# Case study: a nanobody against a phage head decoration protein

The target is annotated as bacteriophage lambda head decoration protein D, from Hyphomicrobiales; the sequence may be one domain of it.

Target sequence: MSLGRQNALQVIHYLRIKVNFNDAGIASGVGKQWLPKGALILGTDVYIGAVFNAATTNVLLVGTVGDANNLIVAAGDVDETAVALTKGIKPTGAALGPLAAPKQVQVTYTQTGTAATAGTATIVIAYVPDNDQ

Starting nanobody, numbered sequentially along the chain: QVKLEESGGGLVQAGRSLRLSCAASEHLDSLAKVGWFRQAPGKERESVAVIYVKSGRTSYADSVKGRFTISRDNAKKTLYLQMNSLKPEDTAVYYCAALGRDYYPEYSWGQGTQVTVSS

Co-folded model of the target and the binder:
């Protein structure tokens, strides 16, 4: 009888996701790459490469399709209007702890006032897969 | 929904100072962002200064950096804007704003307070 074995090498995996202010559907949420069932998110880094420049408000959120849109990056975690790298954003809710199912990452950008003409973000989600079998 | 009420606006000479206050109906620590926006006649409402509540980071519009300071008193549920070295270009209605932490967060706005800077 075999007791305990690793299913795969235990290494940190990354999803690297790029979005632009004008990606089709981004105001309602755009689906990106997938996280596997059992994945444990270690943290998320967000690089604002070009400021999101709607005249009044700019809000960037990251979640998973079918869940709340802010479980990975919530309102207030990044300054959408400054070029900067924000590191180590912690997940919440259903994205905290090992994922109960495969989840597609969803990025949402909403704006008010005169519409943005610029805005880019690179989102890097660090996670480990479940290999404790 | 948080309720916001601004005070402290008025007519002031260029080069002088003014302090705005914003009373909130709930503790500021429960919010994602709190800040000041302004709208000059014929222009869009624009961000002036924002506190990112979780990190404590502040962000300022370039036109006000070094002159304006945002601060808060959590015990009094009050947000402040200290406006120094005022210029005629700072003339606007100033709004207190807050963004919640719930799903699909929406901004809450005060009714605004007029600031007029004369030459």
């Amino acid at each position: 009888m075999s007791l305990g074995r690793q299913n795969a090498l235990q290494v940190i995996h990354y999803l690297r996701i790029k979005v632009n202010f004008n990606d089709a559907g981004i105001a309602s949420g755009v689906g990106k790459q997938w996280l596997p069932k059992g994945a444990l998110i270690l943290g998320t880094d967000v690089y604002i490469g070009a400021v999101f420049n709607a005249a009044t408000t700019n809000v960037l959120l990251v979640g998973t399709v079918g869940d709340a849109n802010n479980l990975i990056v919530a309102a207030g975690d990044v300054d959408e209007t400054a070029v900067a790298l924000t590191k180590g954003i912690k997940p919440t809710g259903a994205a905290l702890g090992p994922l109960a199912a495969p989840k597609q990452v969803q990025v949402t950008y909403t704006q008010t006032g005169t519409a943005a003409t610029a805005g880019t973000a690179t989102i890097v989600i660090a996670y480990v897969p479940d290999n404790d079998q | 929904q948080v309720k916001l009420e601004e005070s402290g606006g008025g007519l002031v000479q260029a080069g002088r100072s003014l302090r705005l206050s914003c009373a909130a109906s709930e503790h500021l620590d429960s919010l994602a962002k709190v800040g000041w926006f302004r709208q000059a006649p014929g222009k869009e409402r624009e961000s002036v200064a924002v506190i990112y509540v979780k990190s404590g980071r502040t962000s300022y519009a370039d036109s006000v950096k070094g002159r304006f300071t945002i601060s808060r008193d959590n015990a009094k549920k009050t947000l402040y804007l200290q406006m120094n070295s005022l210029k005629p270009e700072d003339t606007a209605v100033y709004y207190c704003a807050a963004l919640g932490r719930d799903y699909y967060p929406e901004y809450s706005w005060g009714q605004g307070t007029q600031v007029t800077v004369s030459s």

Every structure and every binding outcome described here was computed, and none was measured in a laboratory.

Design 1. Into the starting nanobody, the first incumbent (the best design so far), went Y52G and S59L in CDR2 and R101M in CDR3. The variant was predicted to lose much of its affinity for the target, and the incumbent stayed. Y52 had packed on target G76, V78 and D79 and hydrogen-bonded to D79, as did S59; R101 only brushed N70 and A75. The model settled on no reliable pose for the variant, so no new contacts can be read. Glycine has no side chain and leucine cannot hydrogen-bond through its own, which probably hurt.

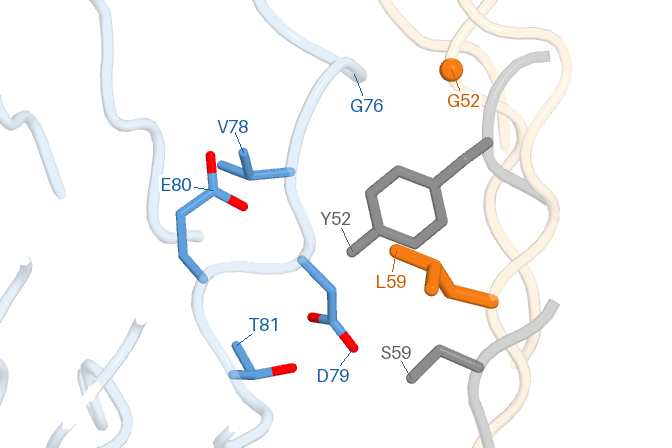
Close-up of Y52G and S59L, with the old side chains gray, the new ones orange, and target residues G76, V78, D79, E80 and T81 blue. Dashes in these pictures mark polar contacts in a single prediction; the text goes by what most predictions agree on, which may be fewer bonds.

Design 2. The swaps were K33P in CDR1, Y52N in CDR2 and D102E in CDR3. The resulting binder was predicted to be looser than the incumbent, which was kept. K33 had packed on target G76 and formed a salt bridge with E80; P33 only grazed G76. N52 hydrogen-bonded to the backbone of G76 but lost Y52's contacts with V78 and D79. E102 gained a hydrogen bond from its own backbone to N70. Proline carries no charge to pair with E80, a likely part of the loss.

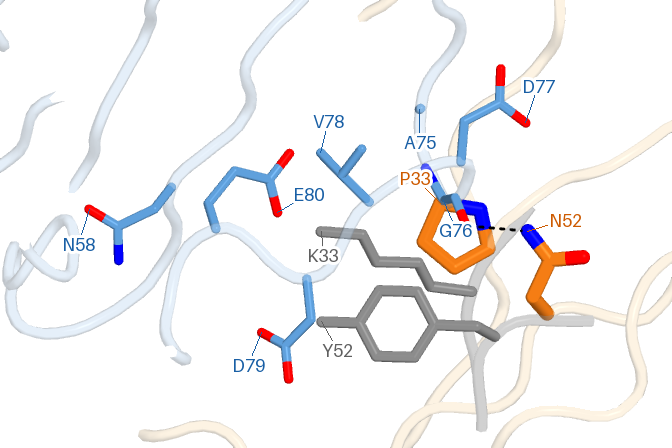
Close-up of K33P and Y52N, with target residues N58, A75, G76, D77, V78, D79 and E80.

Design 3. Y52H in CDR2 was combined with D102V and Y107R in CDR3. The predicted effect on affinity was strongly detrimental, so the incumbent stood. Before the swaps, Y52 held G76, V78 and D79 of the target, Y107 packed on T57, and D102 lightly met N70. No dependable pose emerged afterward. Exchanging tyrosine for charged arginine at 107 may have suited T57 poorly, but the three swaps cannot be separated.

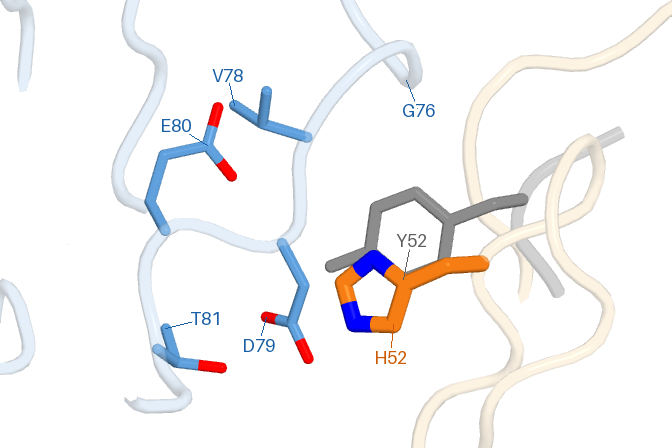
Close-up of Y52H, with target residues G76, V78, D79, E80 and T81.

Design 4. A single CDR1 swap, K33R, was made. With it installed, the binder was predicted to be superior, and it became the new incumbent. R33 kept the salt bridge with target E80, packed on A75 instead of G76, and hydrogen-bonded to the backbone of N58 and A75. Nearby in CDR2, K54 now packed on G76, while S55 packed on D77 and paired with G76 backbone to backbone. Arginine keeps lysine's positive charge and offers more hydrogen-bonding groups, a plausible reason for the gain.

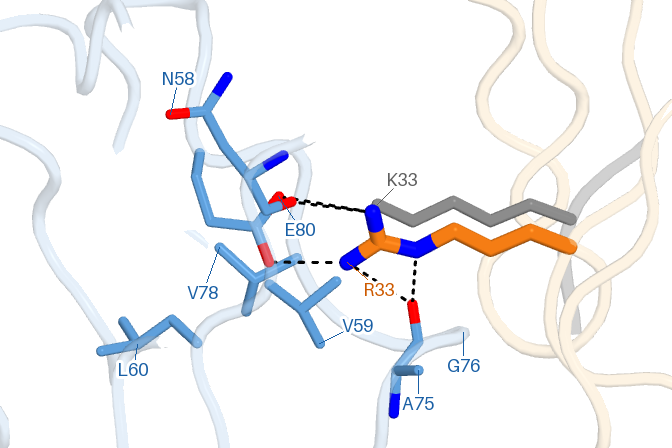
Close-up of K33R, with target residues N58, V59, L60, A75, G76, V78 and E80.

Design 5. R33N in CDR1 was joined by D102E and Y103F in CDR3. Per the model, binding moved sharply downward relative to the incumbent, which was retained. N33 merely skimmed target G76, giving up the salt bridge with E80 and the contacts with N58 and A75. The CDR2 contacts of K54 and S55 with G76 and D77 went too. F103 still packed on A68, and E102 met N70 as faintly as D102 had. Asparagine is shorter and uncharged, which probably mattered most here.

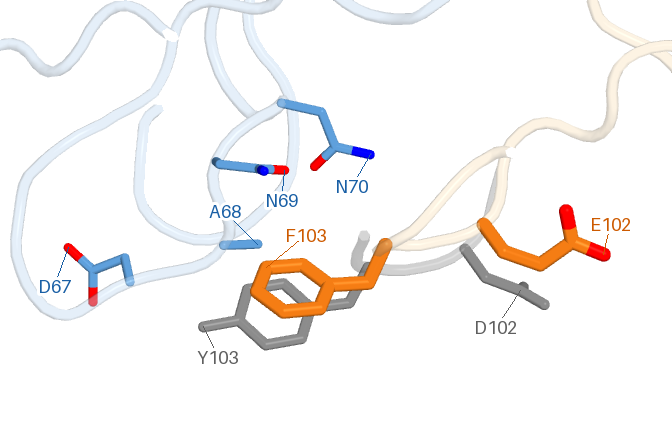
Close-up of D102E and Y103F, with target residues D67, A68, N69 and N70.

Design 6. The swaps were R33Y in CDR1, S59T in CDR2 and Y103G in CDR3. Against the incumbent, the predicted binding outcome was a large loss, and nothing was carried forward. Y33 made many contacts: it packed on target A75 and G76 and hydrogen-bonded to E80 and to the backbone of G76 and V78. It could not, however, replace arginine's charge beside E80. T59 lost the hydrogen bond to D79, and G103 lost the packing on A68. Any of these may have contributed.

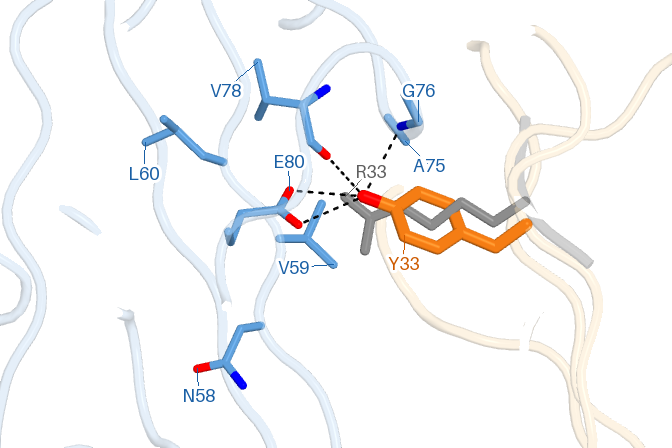
Close-up of R33Y, with target residues N58, V59, L60, A75, G76, V78 and E80.

Design 7. Three CDR3 swaps came together: L99F, Y103L and Y107S. The variant was predicted to lose a great deal of affinity for the target, leaving the incumbent in place. L99 had packed on target V59 and A75, whereas F99 packed on T57. L103 gave up A68, S107 found no lasting partner, and R33 lost its hold on A75. The larger ring at 99 may have fitted poorly, though the other swaps also removed contacts.

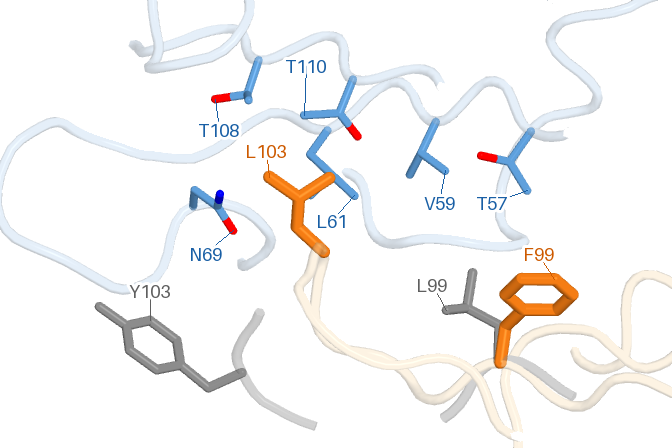
Close-up of L99F and Y103L, with the old binder laid onto the new pose and target residues T57, V59, L61, N69, T108 and T110.

Design 8. Y107Q in CDR3 was tested alone. The binder was predicted to be far looser than the incumbent, which remained. Y107 had packed on target T57; Q107 scarcely reached it. Framework residue F37 also lost its packing on T57, and R33 lost A75. Glutamine is polar but has no aromatic ring, which likely weakened this patch.

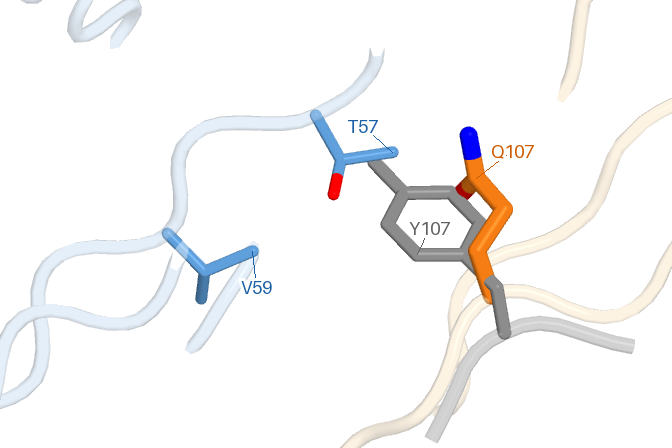
Close-up of Y107Q, with target residues T57 and V59.

Design 9. Y107H was then tried alone at the same CDR3 position. The predicted effect on affinity was detrimental, though less severe than with glutamine, and the incumbent stayed. H107 still packed on target T57, and the only listed loss was S55's packing on D77. Histidine keeps an aromatic ring, but a smaller one; the contacts explain the decline only partly.

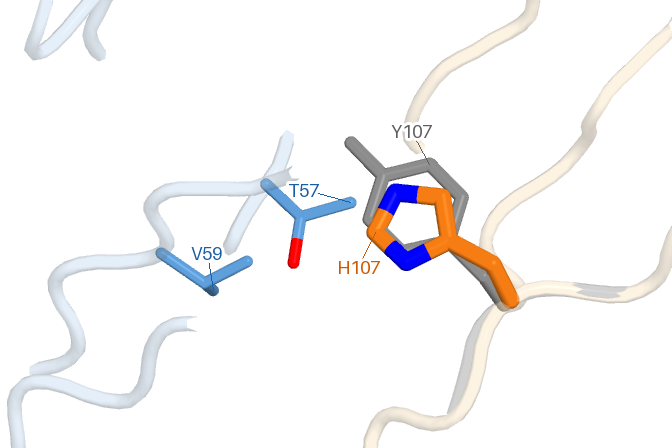
Close-up of Y107H, with target residues T57 and V59.

Design 10. Y52N and K54Y were made together in CDR2. With them installed, the binder was predicted to be inferior, and neither was kept. N52 packed on target G76 but lost V78 and the packing and hydrogen bond to D79. Y54 gave up lysine's packing on G76 and D77. R101 gained a salt bridge with D77, which evidently did not compensate. Losing the ring at 52 is a likely factor, but K54Y clouds the reading.

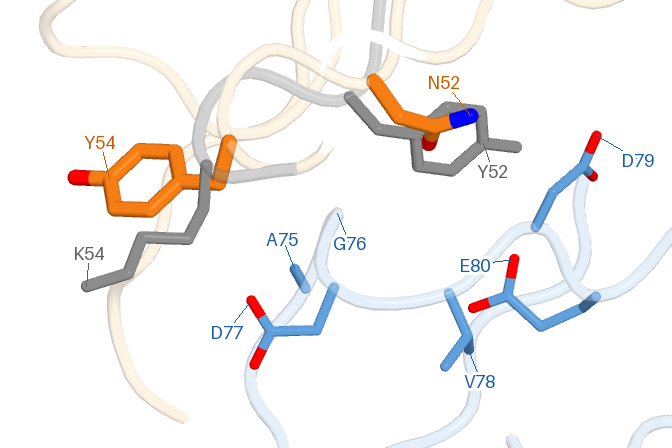
Close-up of Y52N and K54Y, with target residues A75, G76, D77, V78, D79 and E80.

Design 11. S55K in CDR2 was paired with L99S in CDR3. Per the model, binding moved far downward from the incumbent, which was kept. S55 had packed on target D77 and bonded backbone to backbone with G76; K55 had only slight contact with D77, T86 and K87. S99 lost leucine's packing on V59 and A75. Serine is small and polar, a probable weakness at a greasy contact, while K55 also came near a like-charged lysine.

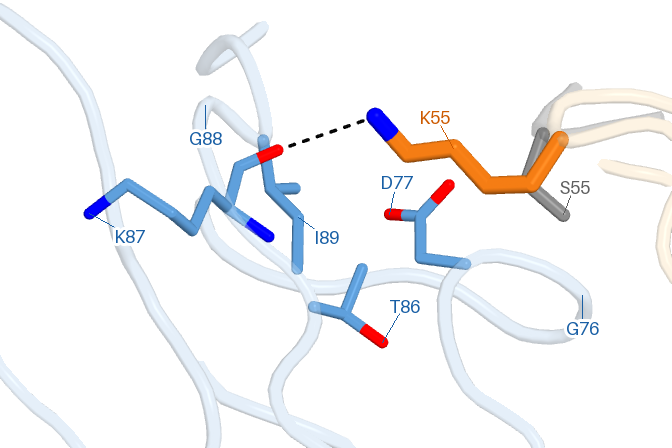
Close-up of S55K, with target residues G76, D77, T86, K87, G88 and I89.

Design 12. Y52F in CDR2 was combined with R101Y in CDR3. The predicted binding outcome, against the incumbent, was a gain, and both swaps were carried forward. F52 lost tyrosine's hydrogen bond to target D79 but packed on G76, V78 and D79. Y101 kept the backbone hydrogen bond to N70 and added packing on A74. The contacts of K54 and S55 with G76 and D77 disappeared. Added aromatic packing may explain the gain, but the two swaps were not separated.

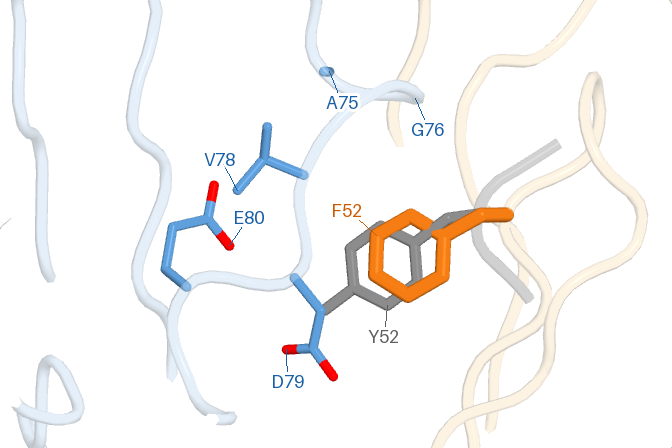
Close-up of Y52F, with target residues A75, G76, V78, D79 and E80.

Design 13. F52A, in CDR2, was made alone. The variant was predicted to lose much of its affinity for the target, so F52 was retained. A52 packed only on target G76, without V78 or D79, and R33 lost its hydrogen bond to the backbone of A75. Alanine is too small to replace the ring, the likeliest cause.

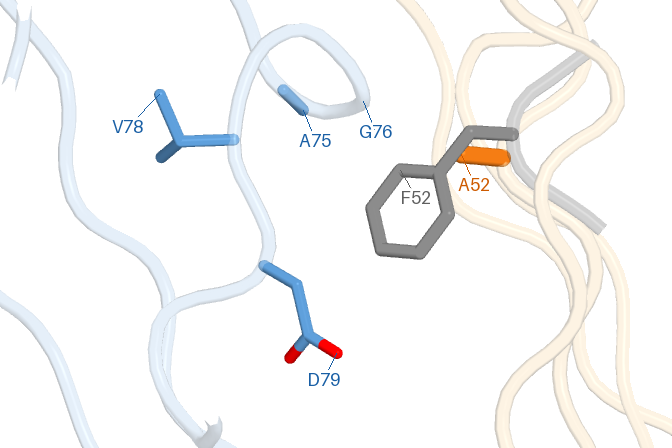
Close-up of F52A, with target residues A75, G76, V78 and D79.

Design 14. F52M in CDR2 accompanied Y101F and P105F in CDR3. The binder was predicted to be much looser than the incumbent, which held its place. M52 packed on target D79 alone, and F101 lost the packing on A74. F105, by contrast, extended proline's contact with L61 to N69, T108 and T110. Those additions did not rescue the design; methionine's lack of a ring may be one reason.

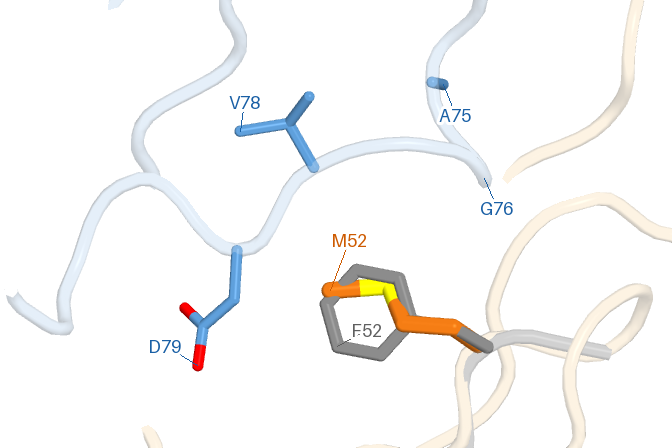
Close-up of F52M, with target residues A75, G76, V78 and D79.

Design 15. Three CDR3 swaps, Y103W, Y104P and Y107H, were introduced together. Their predicted combined effect on affinity was beneficial, and the design became the incumbent. Y103 had met target D67 and A68; W103 packed instead on L61, N69, T108 and T110. P104 lost tyrosine's packing on N69, H107 still packed on T57, and P105 gained T110. Tryptophan's large aromatic surface plausibly helped, but no swap can claim the credit. Y107H alone had been predicted to weaken an earlier incumbent.

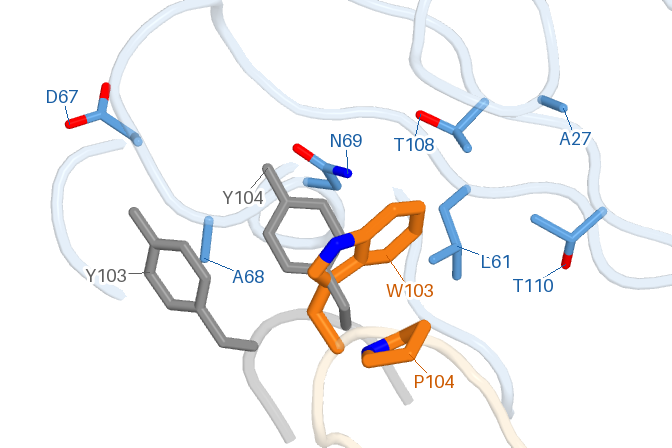
Close-up of Y103W and Y104P, with target residues A27, L61, D67, A68, N69, T108 and T110.

Design 16. The swaps were A32V in CDR1, F52G in CDR2 and L99Y in CDR3. With them installed, the binder was predicted to be greatly inferior, and the incumbent stayed. A32 had packed on target A75, F52 on G76, V78 and D79, and L99 on V59 and A75. The model gave no trustworthy pose for the variant. Removing the ring at 52 probably hurt, but the contributions of V32 and Y99 cannot be told apart.

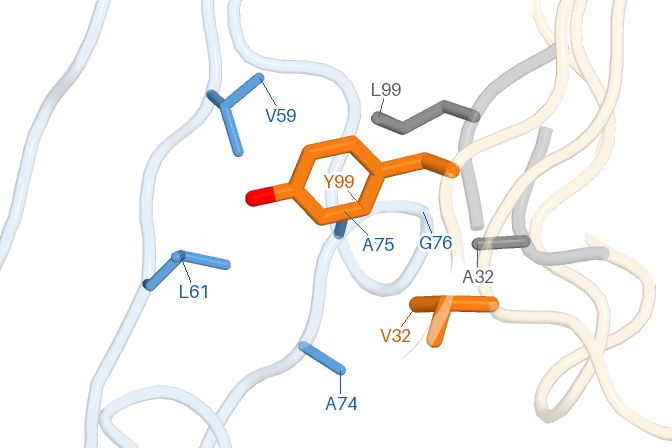
Close-up of A32V and L99Y, with target residues V59, L61, A74, A75 and G76.

Design 17. R33K in CDR1 came with W103Y and E106A in CDR3. Per the model, binding moved far downward relative to the incumbent, which was kept. K33 held the salt bridge with target E80 and packed on G76, but lost arginine's hydrogen bonds to the backbone of N58, A75 and V78. Y103 packed on N69 alone, losing L61, T108 and T110. Position 106 had no steady contact either way. Smaller side chains at 33 and 103 probably both cost something.

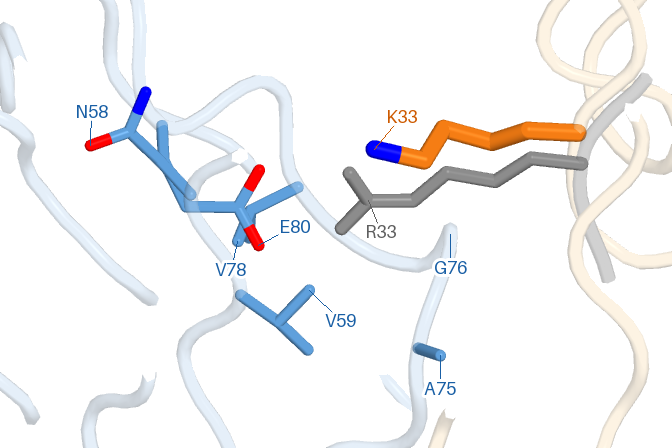
Close-up of R33K, with target residues N58, V59, A75, G76, V78 and E80.

The overall best was design 15, predicted to bind far more tightly than the starting nanobody. It carried K33R, Y52F, R101Y, Y103W, Y104P and Y107H.

Final sequence: QVKLEESGGGLVQAGRSLRLSCAASEHLDSLARVGWFRQAPGKERESVAVIFVKSGRTSYADSVKGRFTISRDNAKKTLYLQMNSLKPEDTAVYYCAALGYDWPPEHSWGQGTQVTVSS

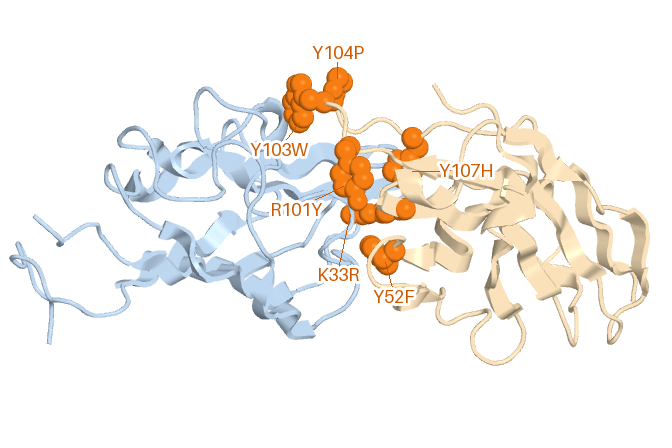
The whole final complex, with the target pale blue, the binder pale orange, and side chains that differ from the start shown as orange spheres.

What this target wants from a binder, as far as the predictions go, is a positive charge beside E80 and aromatic or greasy surface around it. At position 33 they favor arginine, which beat lysine in a direct swap; proline, asparagine and tyrosine appeared only in weaker combinations. At 52 they favor a large aromatic ring against G76, V78 and D79. Alanine alone was costly there, and glycine, asparagine, histidine and methionine all came in losing groups. At 99, leucine against V59 and A75 is the safer choice, since phenylalanine, serine and tyrosine each arrived with a predicted loss, though never alone. At 103, tryptophan across L61, N69, T108 and T110 looks promising, but its benefit was never isolated. Position 107 favors an aromatic side chain on T57: glutamine was much worse alone, and histidine, mildly unfavorable alone, was tolerated in the best design. S59, with its hydrogen bond to D79, is best left in place, although its replacements were tested only in company. The main things to avoid are small or ringless side chains at 52 and loss of the positive charge at 33.